# Designing a minibinder for a Ralstonia HEPN domain protein

The target is the Apea-like HEPN domain-containing protein from Ralstonia.

Target sequence: MPYYQAYSDFTAQEKSVSALYGMLALLEQDHRNTALLCPIVVFMAFSIESYVNTLGARAVPFWDAIERLQWRAKLEILHTTTGATPDWSRGPLQFASEVFRLRDRLAHGKPERVYGEKVLDGAEPWKMVFGEGLQPKWFKSITRDWVLDSRDRFRQMMTYLESLMGYDEGDHLLAATSSVLLVDEATTAPSDG

Starting binder sequence: MTEREKRQKARARRVTRQQIAGHQQNLVNEGYTGAYRIEVAVKQLTDDITEVTVRVILLGKLQ

The two are predicted to dock like this:
């Protein structure tokens, strides 16, 4: 008997990209949403790496065996498949390196002691810097301006990947997929036959 | 092209229209008002099986 069966290929990449652009919109709407700065950096890294895996799965038959390689190695492989040479010193790949470095510090950092300036006892006690003023330079670099500037740099990185692999602009913005198998004659049920 | 192949293509066109309409209704239900693109792929996998894939790409998020 004829039948149809729908199916869906799920990608984490779609969810990461959607969350990233959502958080960027919220940050732009209200400058007080500074709690979003670190999650946005983390989700830029998630979005780049998951899209690299999406592209790899399309292009490389054995991608399942190498999916867990470091992000940089996977990008080298993608460039090799297209005959391109990556330029890590500038442009979109340099941006990706910045983002992944920050993600790694946020995800894997052990406690880090930061010292303030030495101040003579009794000289200028109101100049002591405490708390949030004593943060590492890498963390202080994650400012609202930097993160909002990174929106265009992220878009350039994703467009770079789309173009590298021969896809149209916007391929990384896939929001929904539906697939339907239309079976003309039912010869075998797909279950416990 | 055989009569069977004509019927399979007609069935694929009907299902494609239904999938597109469903995706468009979902965007309306979710309140999405930006630009989007719909991509359709129809593949004959075997003599008996036609695959229809519809992809929705939200272009409004490129701004």
């Amino acid at each position: 008997m004829p039948y149809y069966q729908a199916y869906s290929d799920f990608t984490a990449q779609e969810k990461s990209v959607s969350a990233l652009y959502g958080m960027l919109a919220l940050l732009e709407q209200d400058h007080r949403n500074t709690a979003l700065l670190c999650p946005i950096v983390v989700f830029m890294a998630f979005s780049i790496e998951s899209y690299v895996n999406t592209l790899g799965a399309r292009a490389v038959p054995f991608w399942d065996a190498i999916e867990r390689l470091q992000w940089r190695a996977k990008l080298e492989i993608l460039h090799t498949t297209t005959g391109a040479t990556p330029d890590w010193s500038r442009g979109p790949l340099q941006f990706a390196s910045e983002v992944f470095r920050l993600r790694d510090r946020l995800a894997h950092g052990k406690p880090e002691r930061v010292y303030g300036e030495k101040v003579l006892d009794g000289a200028e006690p109101w100049k002591m810097v405490f708390g949030e003023g004593l943060q590492p330079k890498w963390f202080k670099s994650i400012t609202r301006d930097w993160v909002l500037d990174s929106r265009d740099r992220f878009r350039q990185m994703m467009t770079y990947l789309e173009s590298l692999m021969g896809y149209d602009e916007g391929d990384h913005l896939l929001a929904a997929t539906s697939s339907v198998l239309l079976v003309d004659e039912a010869t075998t049920a797909p279950s416990d036959g | 092209m055989t009569e069977r192949e004509k019927r399979q293509k007609a069935r694929a066109r009907r299902v494609t229209r239904q999938q597109i309409a469903g995706h468009q209704q979902n965007l309306v239900n979710e309140g999405y008002t930006g630009a989007y693109r719909i991509e359709v792929a129809v593949k004959q996998l075997t003599d008996d099986i036609t695959e229809v894939t519809v992809r929705v790409i939200l272009l409004g998020k490129l701004q």

All structures and binding outcomes described here are computed predictions, and none has been measured.

## 1. p.Leu62Asp

The predicted outcome of p.Leu62Asp is no real change in binding. In the binder's C-terminal loop, Leu62 rests against target Glu169 and Leu173, and its backbone hydrogen-bonds to target Arg155. Aspartate makes no lasting contact, and binder Lys61 also leaves Leu173, so these contacts seem to contribute little. The starting sequence remains the parent, the best design so far.

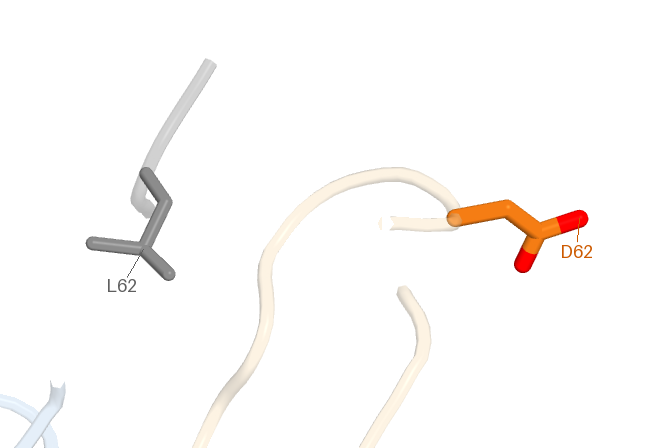
Close-up of p.Leu62Asp with the old binder laid onto the new pose, the old side chain gray and the new orange; target residues, otherwise blue, are too distant to appear. In every panel, a dashed line is a polar contact in that particular model; only those that persist from model to model count as bonds in the text.

## 2. p.Ile57Tyr

Following p.Ile57Tyr, the binder is expected to hold the target more tightly. Ile57, on the binder's second strand, touches target Gly170, Leu173 and Leu174, whereas tyrosine lies against Asp171 and Leu174. A broad ring with a polar tip may suit this partly greasy, partly charged surface better than a branched hydrocarbon does. This design becomes the parent.

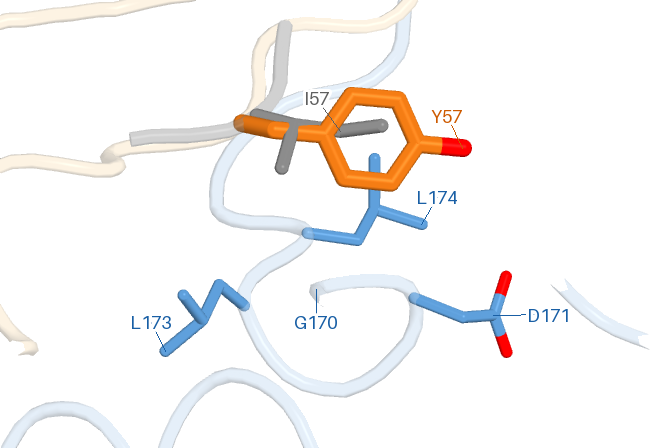
Mutation p.Ile57Tyr beside target Gly170, Asp171, Leu173 and Leu174.

## 3. p.Lys61Tyr

It seems that p.Lys61Tyr, placed in the parent, is favorable to predicted binding. Lysine in this binder loop already touches Tyr21 on a target helix. Tyrosine keeps that contact and adds a hydrogen bond from its backbone to target Arg155. A rigid ring plausibly makes a better partner for Tyr21 than a flexible, charged chain. The parent now carries both Tyr57 and Tyr61.

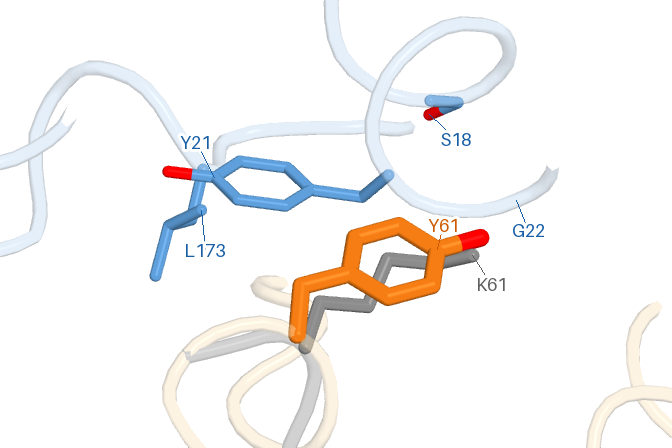
Mutation p.Lys61Tyr beside target Ser18, Tyr21, Gly22 and Leu173.

## 4. p.Leu62Asp

Swapping p.Leu62Asp into this newer parent is predicted to leave an equally good binder. This time aspartate retains leucine's contact with target Leu173 and forms a salt bridge with target Arg155. However, it sits near the target's negatively charged Glu169, and binder Tyr61 loses its backbone bond to Arg155. The gains and costs may cancel, and Leu62 stays.

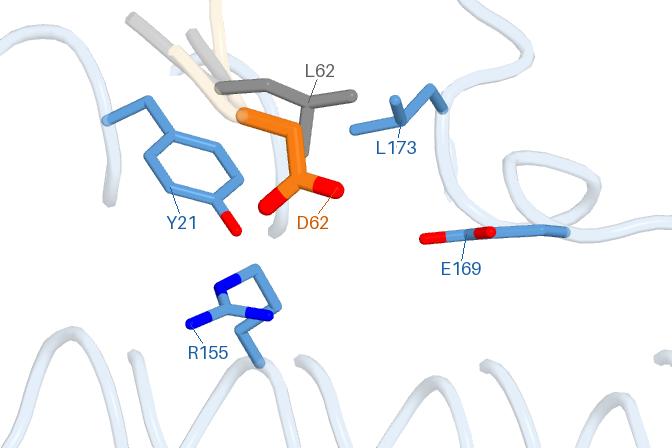
Mutation p.Leu62Asp with target Tyr21, Arg155, Glu169 and Leu173.

## 5. p.Asp48Gln

The p.Asp48Gln variant is modelled as just as able to bind as the parent. In the loop leading into the binder's second strand, either residue makes a main-chain hydrogen bond with target Asp184. Such a bond needs no particular side chain, which probably explains the tolerance. The mutation is not kept.

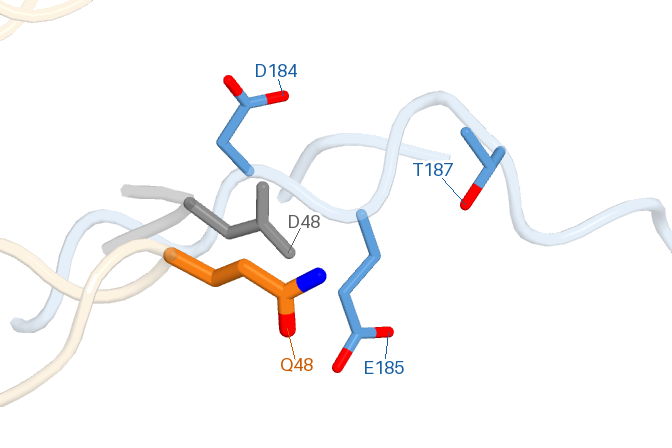
Mutation p.Asp48Gln near target Asp184, Glu185 and Thr187.

## 6. p.Thr50Met

Set against the parent, p.Thr50Met is computed to be an equivalent binder. This strand position pairs with the backbone of target Leu182 before and after, and the longer methionine finds no new partner. Elsewhere, binder Arg14 gains a hydrogen bond to target Tyr4, without evident benefit. Thr50 stays.

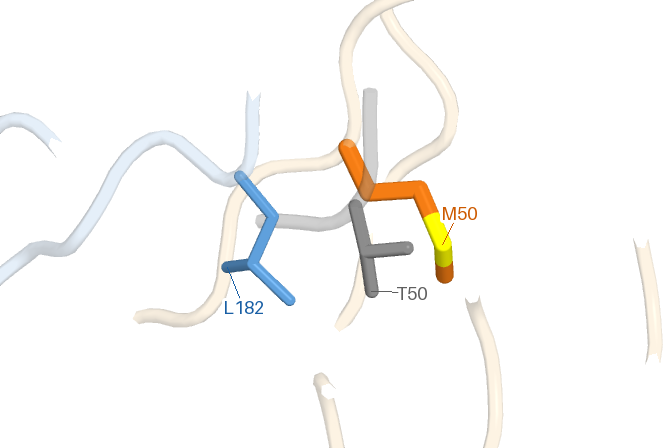
Mutation p.Thr50Met next to target Leu182.

## 7. p.Leu58Met

The expected result of p.Leu58Met is essentially unchanged binding. At the end of the binder's second strand, both residues bond to the main chain of target Leu173 and lean on target Ala175. These similarly sized hydrophobic side chains appear to do the same job, and the parent keeps leucine.

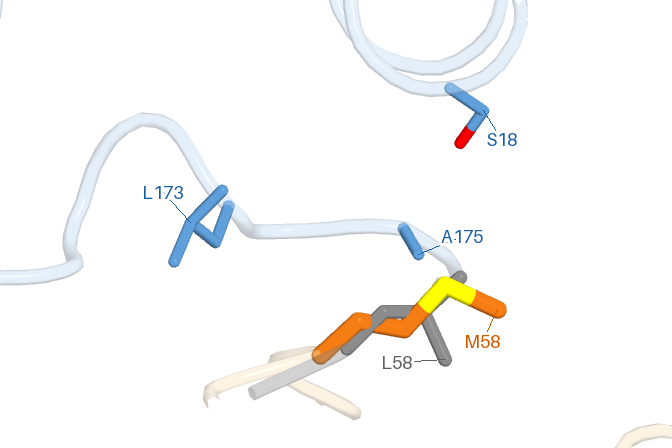
Mutation p.Leu58Met with target Ser18, Leu173 and Ala175.

## 8. p.Thr53Asn

After p.Thr53Asn, the design is predicted to bind about as tightly as the parent. Midway along the binder strand, threonine hydrogen-bonds to target Ser179, while asparagine reaches target Tyr7 as well. An added hydrogen bond often gains little because it replaces one with water, which may be the case here. Thr53 is retained.

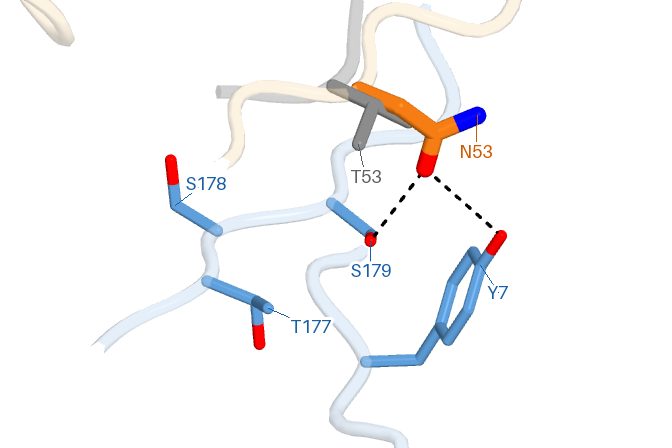
Mutation p.Thr53Asn beside target Tyr7, Thr177, Ser178 and Ser179.

## 9. p.Tyr61His

In the parent, p.Tyr61His appears inconsequential for modelled binding. Histidine preserves the loop's contact with target Tyr21 and its backbone bond to target Arg155, and also touches target Leu173. A smaller aromatic ring therefore seems sufficient, though it offers no advantage. Tyr61 stays.

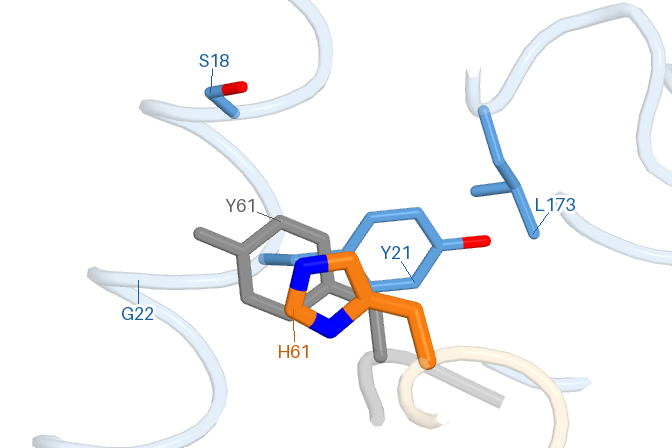
Mutation p.Tyr61His near target Ser18, Tyr21, Gly22 and Leu173.

## 10. p.Tyr57Ile

Swapping in p.Tyr57Ile, which restores the original strand residue, is predicted to leave a weaker binder. In the parent, Tyr57 touches target Leu174, whereas isoleucine touches both Leu173 and Leu174, so the contacts alone do not explain the loss. The result does agree with design 2: tyrosine is preferred here whether binder position 61 holds lysine or tyrosine. The parent keeps Tyr57.

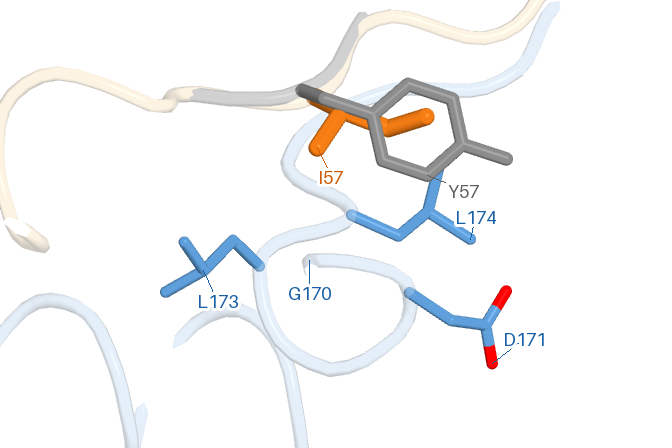
Mutation p.Tyr57Ile with target Gly170, Asp171, Leu173 and Leu174.

## 11. p.Ala12Val

The p.Ala12Val variant is expected to leave the binder just as able to engage its target. Ala12, in the binder's first helix, only grazes target Leu182, and valine does the same. The position is probably too peripheral for a little extra bulk to matter. The parent is unchanged.

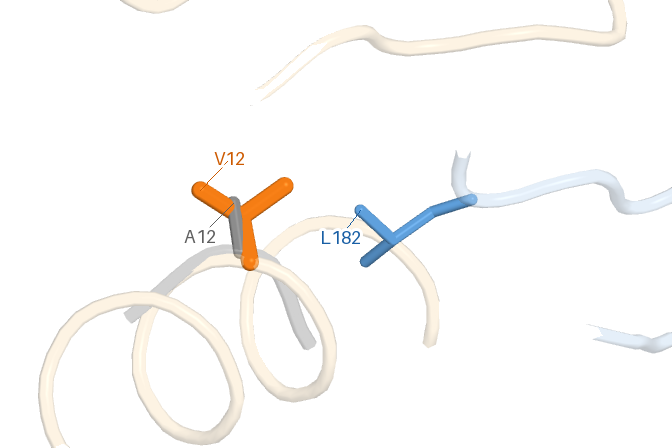
Mutation p.Ala12Val near target Leu182.

## 12. p.Tyr61Phe

Compared with the parent, p.Tyr61Phe is an equivalent binder in the predictions. Phenylalanine keeps the loop's interactions with target Tyr21 and Arg155 and adds contacts with target Ser18 and Leu173. Since tyrosine, histidine and phenylalanine fare alike, the useful feature is likely the ring, with the hydroxyl dispensable. Tyr61 is carried forward.

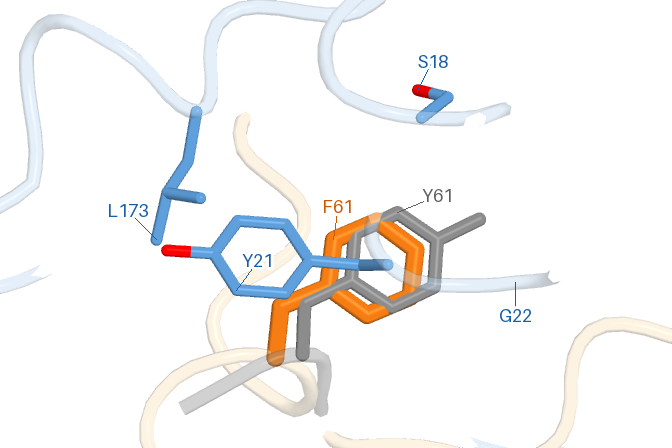
Mutation p.Tyr61Phe beside target Ser18, Tyr21, Gly22 and Leu173.

## 13. p.Asp48Ser

The computed outcome of p.Asp48Ser is no appreciable change in binding. Serine maintains this binder loop's main-chain bond with target Asp184, as glutamine does in design 5. Neither charge nor length seems important among the polar residues tried here, and Asp48 remains.

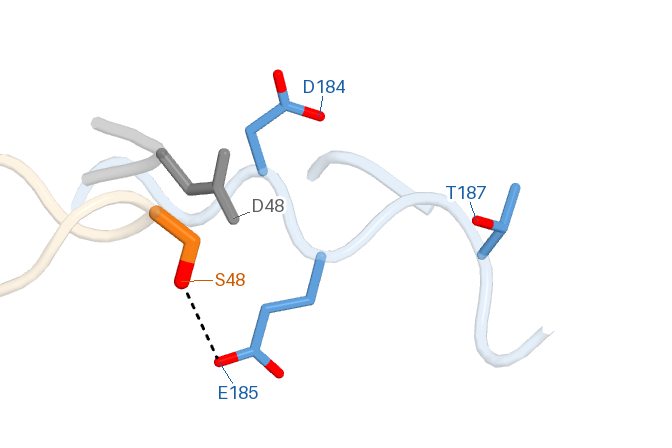
Mutation p.Asp48Ser with target Asp184, Glu185 and Thr187.

## 14. p.Glu51His

Following p.Glu51His, the binder is expected to hold on as tightly as the parent. On the binder strand, glutamate hydrogen-bonds to target Tyr7 and lies against target Leu181. Histidine reproduces both interactions, suggesting that the negative charge is unnecessary. The mutation is not carried forward.

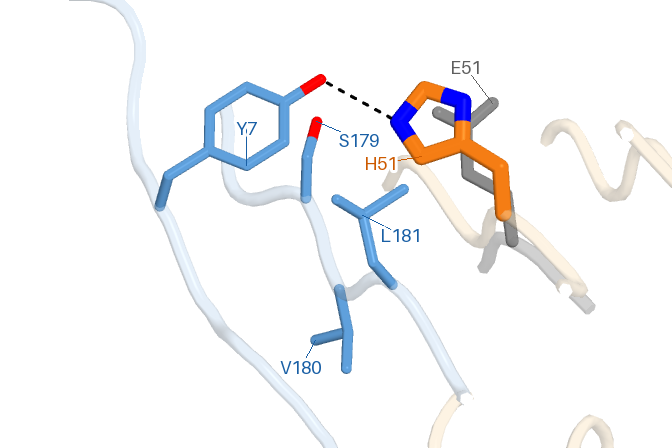
Mutation p.Glu51His beside target Tyr7, Ser179, Val180 and Leu181.

## 15. p.Glu51Pro

It seems that p.Glu51Pro makes little difference to predicted binding. Proline still touches target Leu181 but gives up the bond to target Tyr7, and binder Ile49 loses contact with Leu181. New contacts from the binder's first helix to target Ser178 and Asp184 may compensate. Proline usually disrupts strands because it lacks an amide hydrogen, but it may be tolerated here because binder residues 50 and 52 supply the neighboring backbone bonds to the target. Glu51 stays.

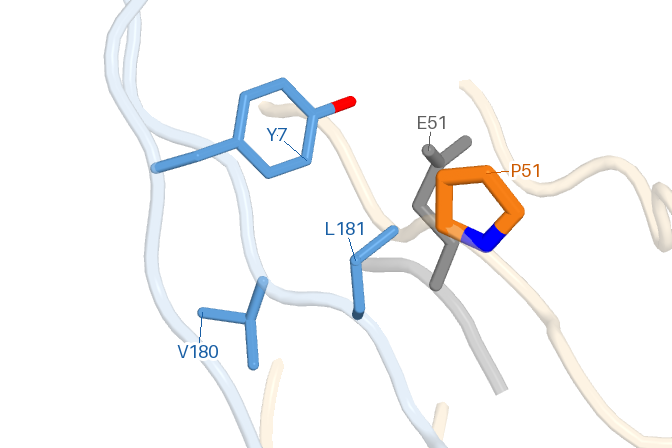
Mutation p.Glu51Pro with target Tyr7, Val180 and Leu181.

## 16. p.Arg4Lys

Introducing p.Arg4Lys is predicted to give an equally good binder. Arg4, early in the binder's first helix, forms a salt bridge with target Asp184, which the shorter lysine scarcely reaches. Binder Tyr61 also loses its backbone bond to target Arg155. Neither interaction appears essential, which again points to the ring as the source of the gain in design 3. Arg4 is retained.

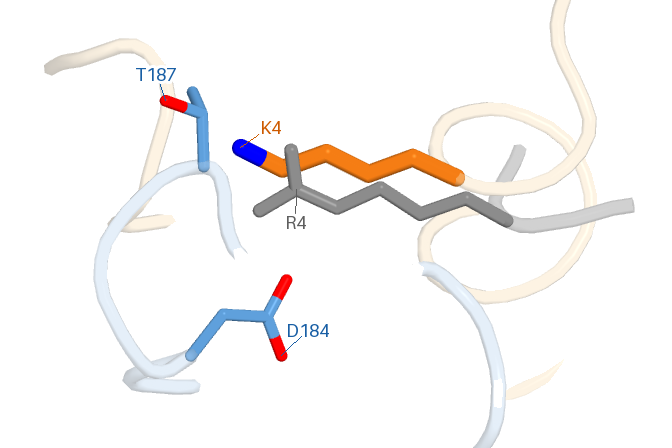
Mutation p.Arg4Lys near target Asp184 and Thr187.

## What the target wants from a binder

The best design overall carries p.Ile57Tyr and p.Lys61Tyr. It is predicted to bind far better than the starting sequence, and its interface is modelled with confidence.

Final binder sequence: MTEREKRQKARARRVTRQQIAGHQQNLVNEGYTGAYRIEVAVKQLTDDITEVTVRVYLLGYLQ

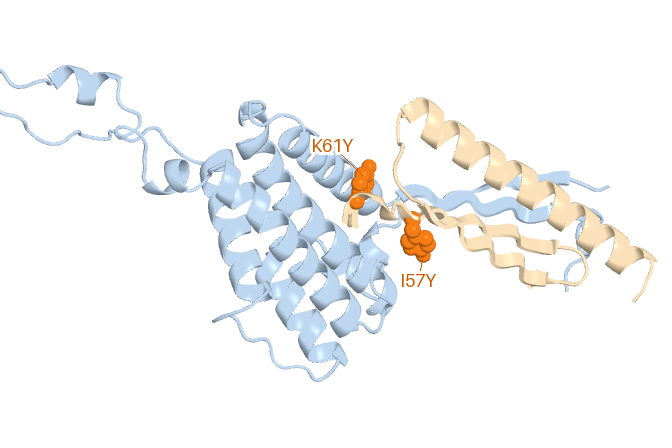
The whole final complex, with the target pale blue, the binder pale orange and the side chains changed by p.Ile57Tyr and p.Lys61Tyr as orange spheres.

The predictions favor a binder that lays a strand alongside the target's C-terminal stretch, from Leu173 to Asp184. Binder positions 48, 50, 52, 54, 56 and 58 supply the main-chain hydrogen bonds. The binder's first helix supports this pairing, with Val15 against target Val180 and Leu182, Gln19 and His23 bonding to target Ser178, and Arg11 reaching the backbones of target Tyr3 and Val183. These helix residues are never mutated, so their value is inferred from the structure alone.

The side-chain preferences emerge near the binder's C terminus. Position 57 favors tyrosine against target Leu174, and position 61 favors an aromatic ring against target Tyr21, with tyrosine, phenylalanine and histidine serving about equally. The residues to avoid are isoleucine at 57 and lysine at 61.

The substitutions tried at binder positions 4, 12, 48, 50, 51, 53, 58 and 62 leave predicted binding much the same, even when they add a hydrogen bond or salt bridge. The predictions therefore favor keeping the strand pairing and placing rings at 57 and 61 over accumulating extra polar contacts.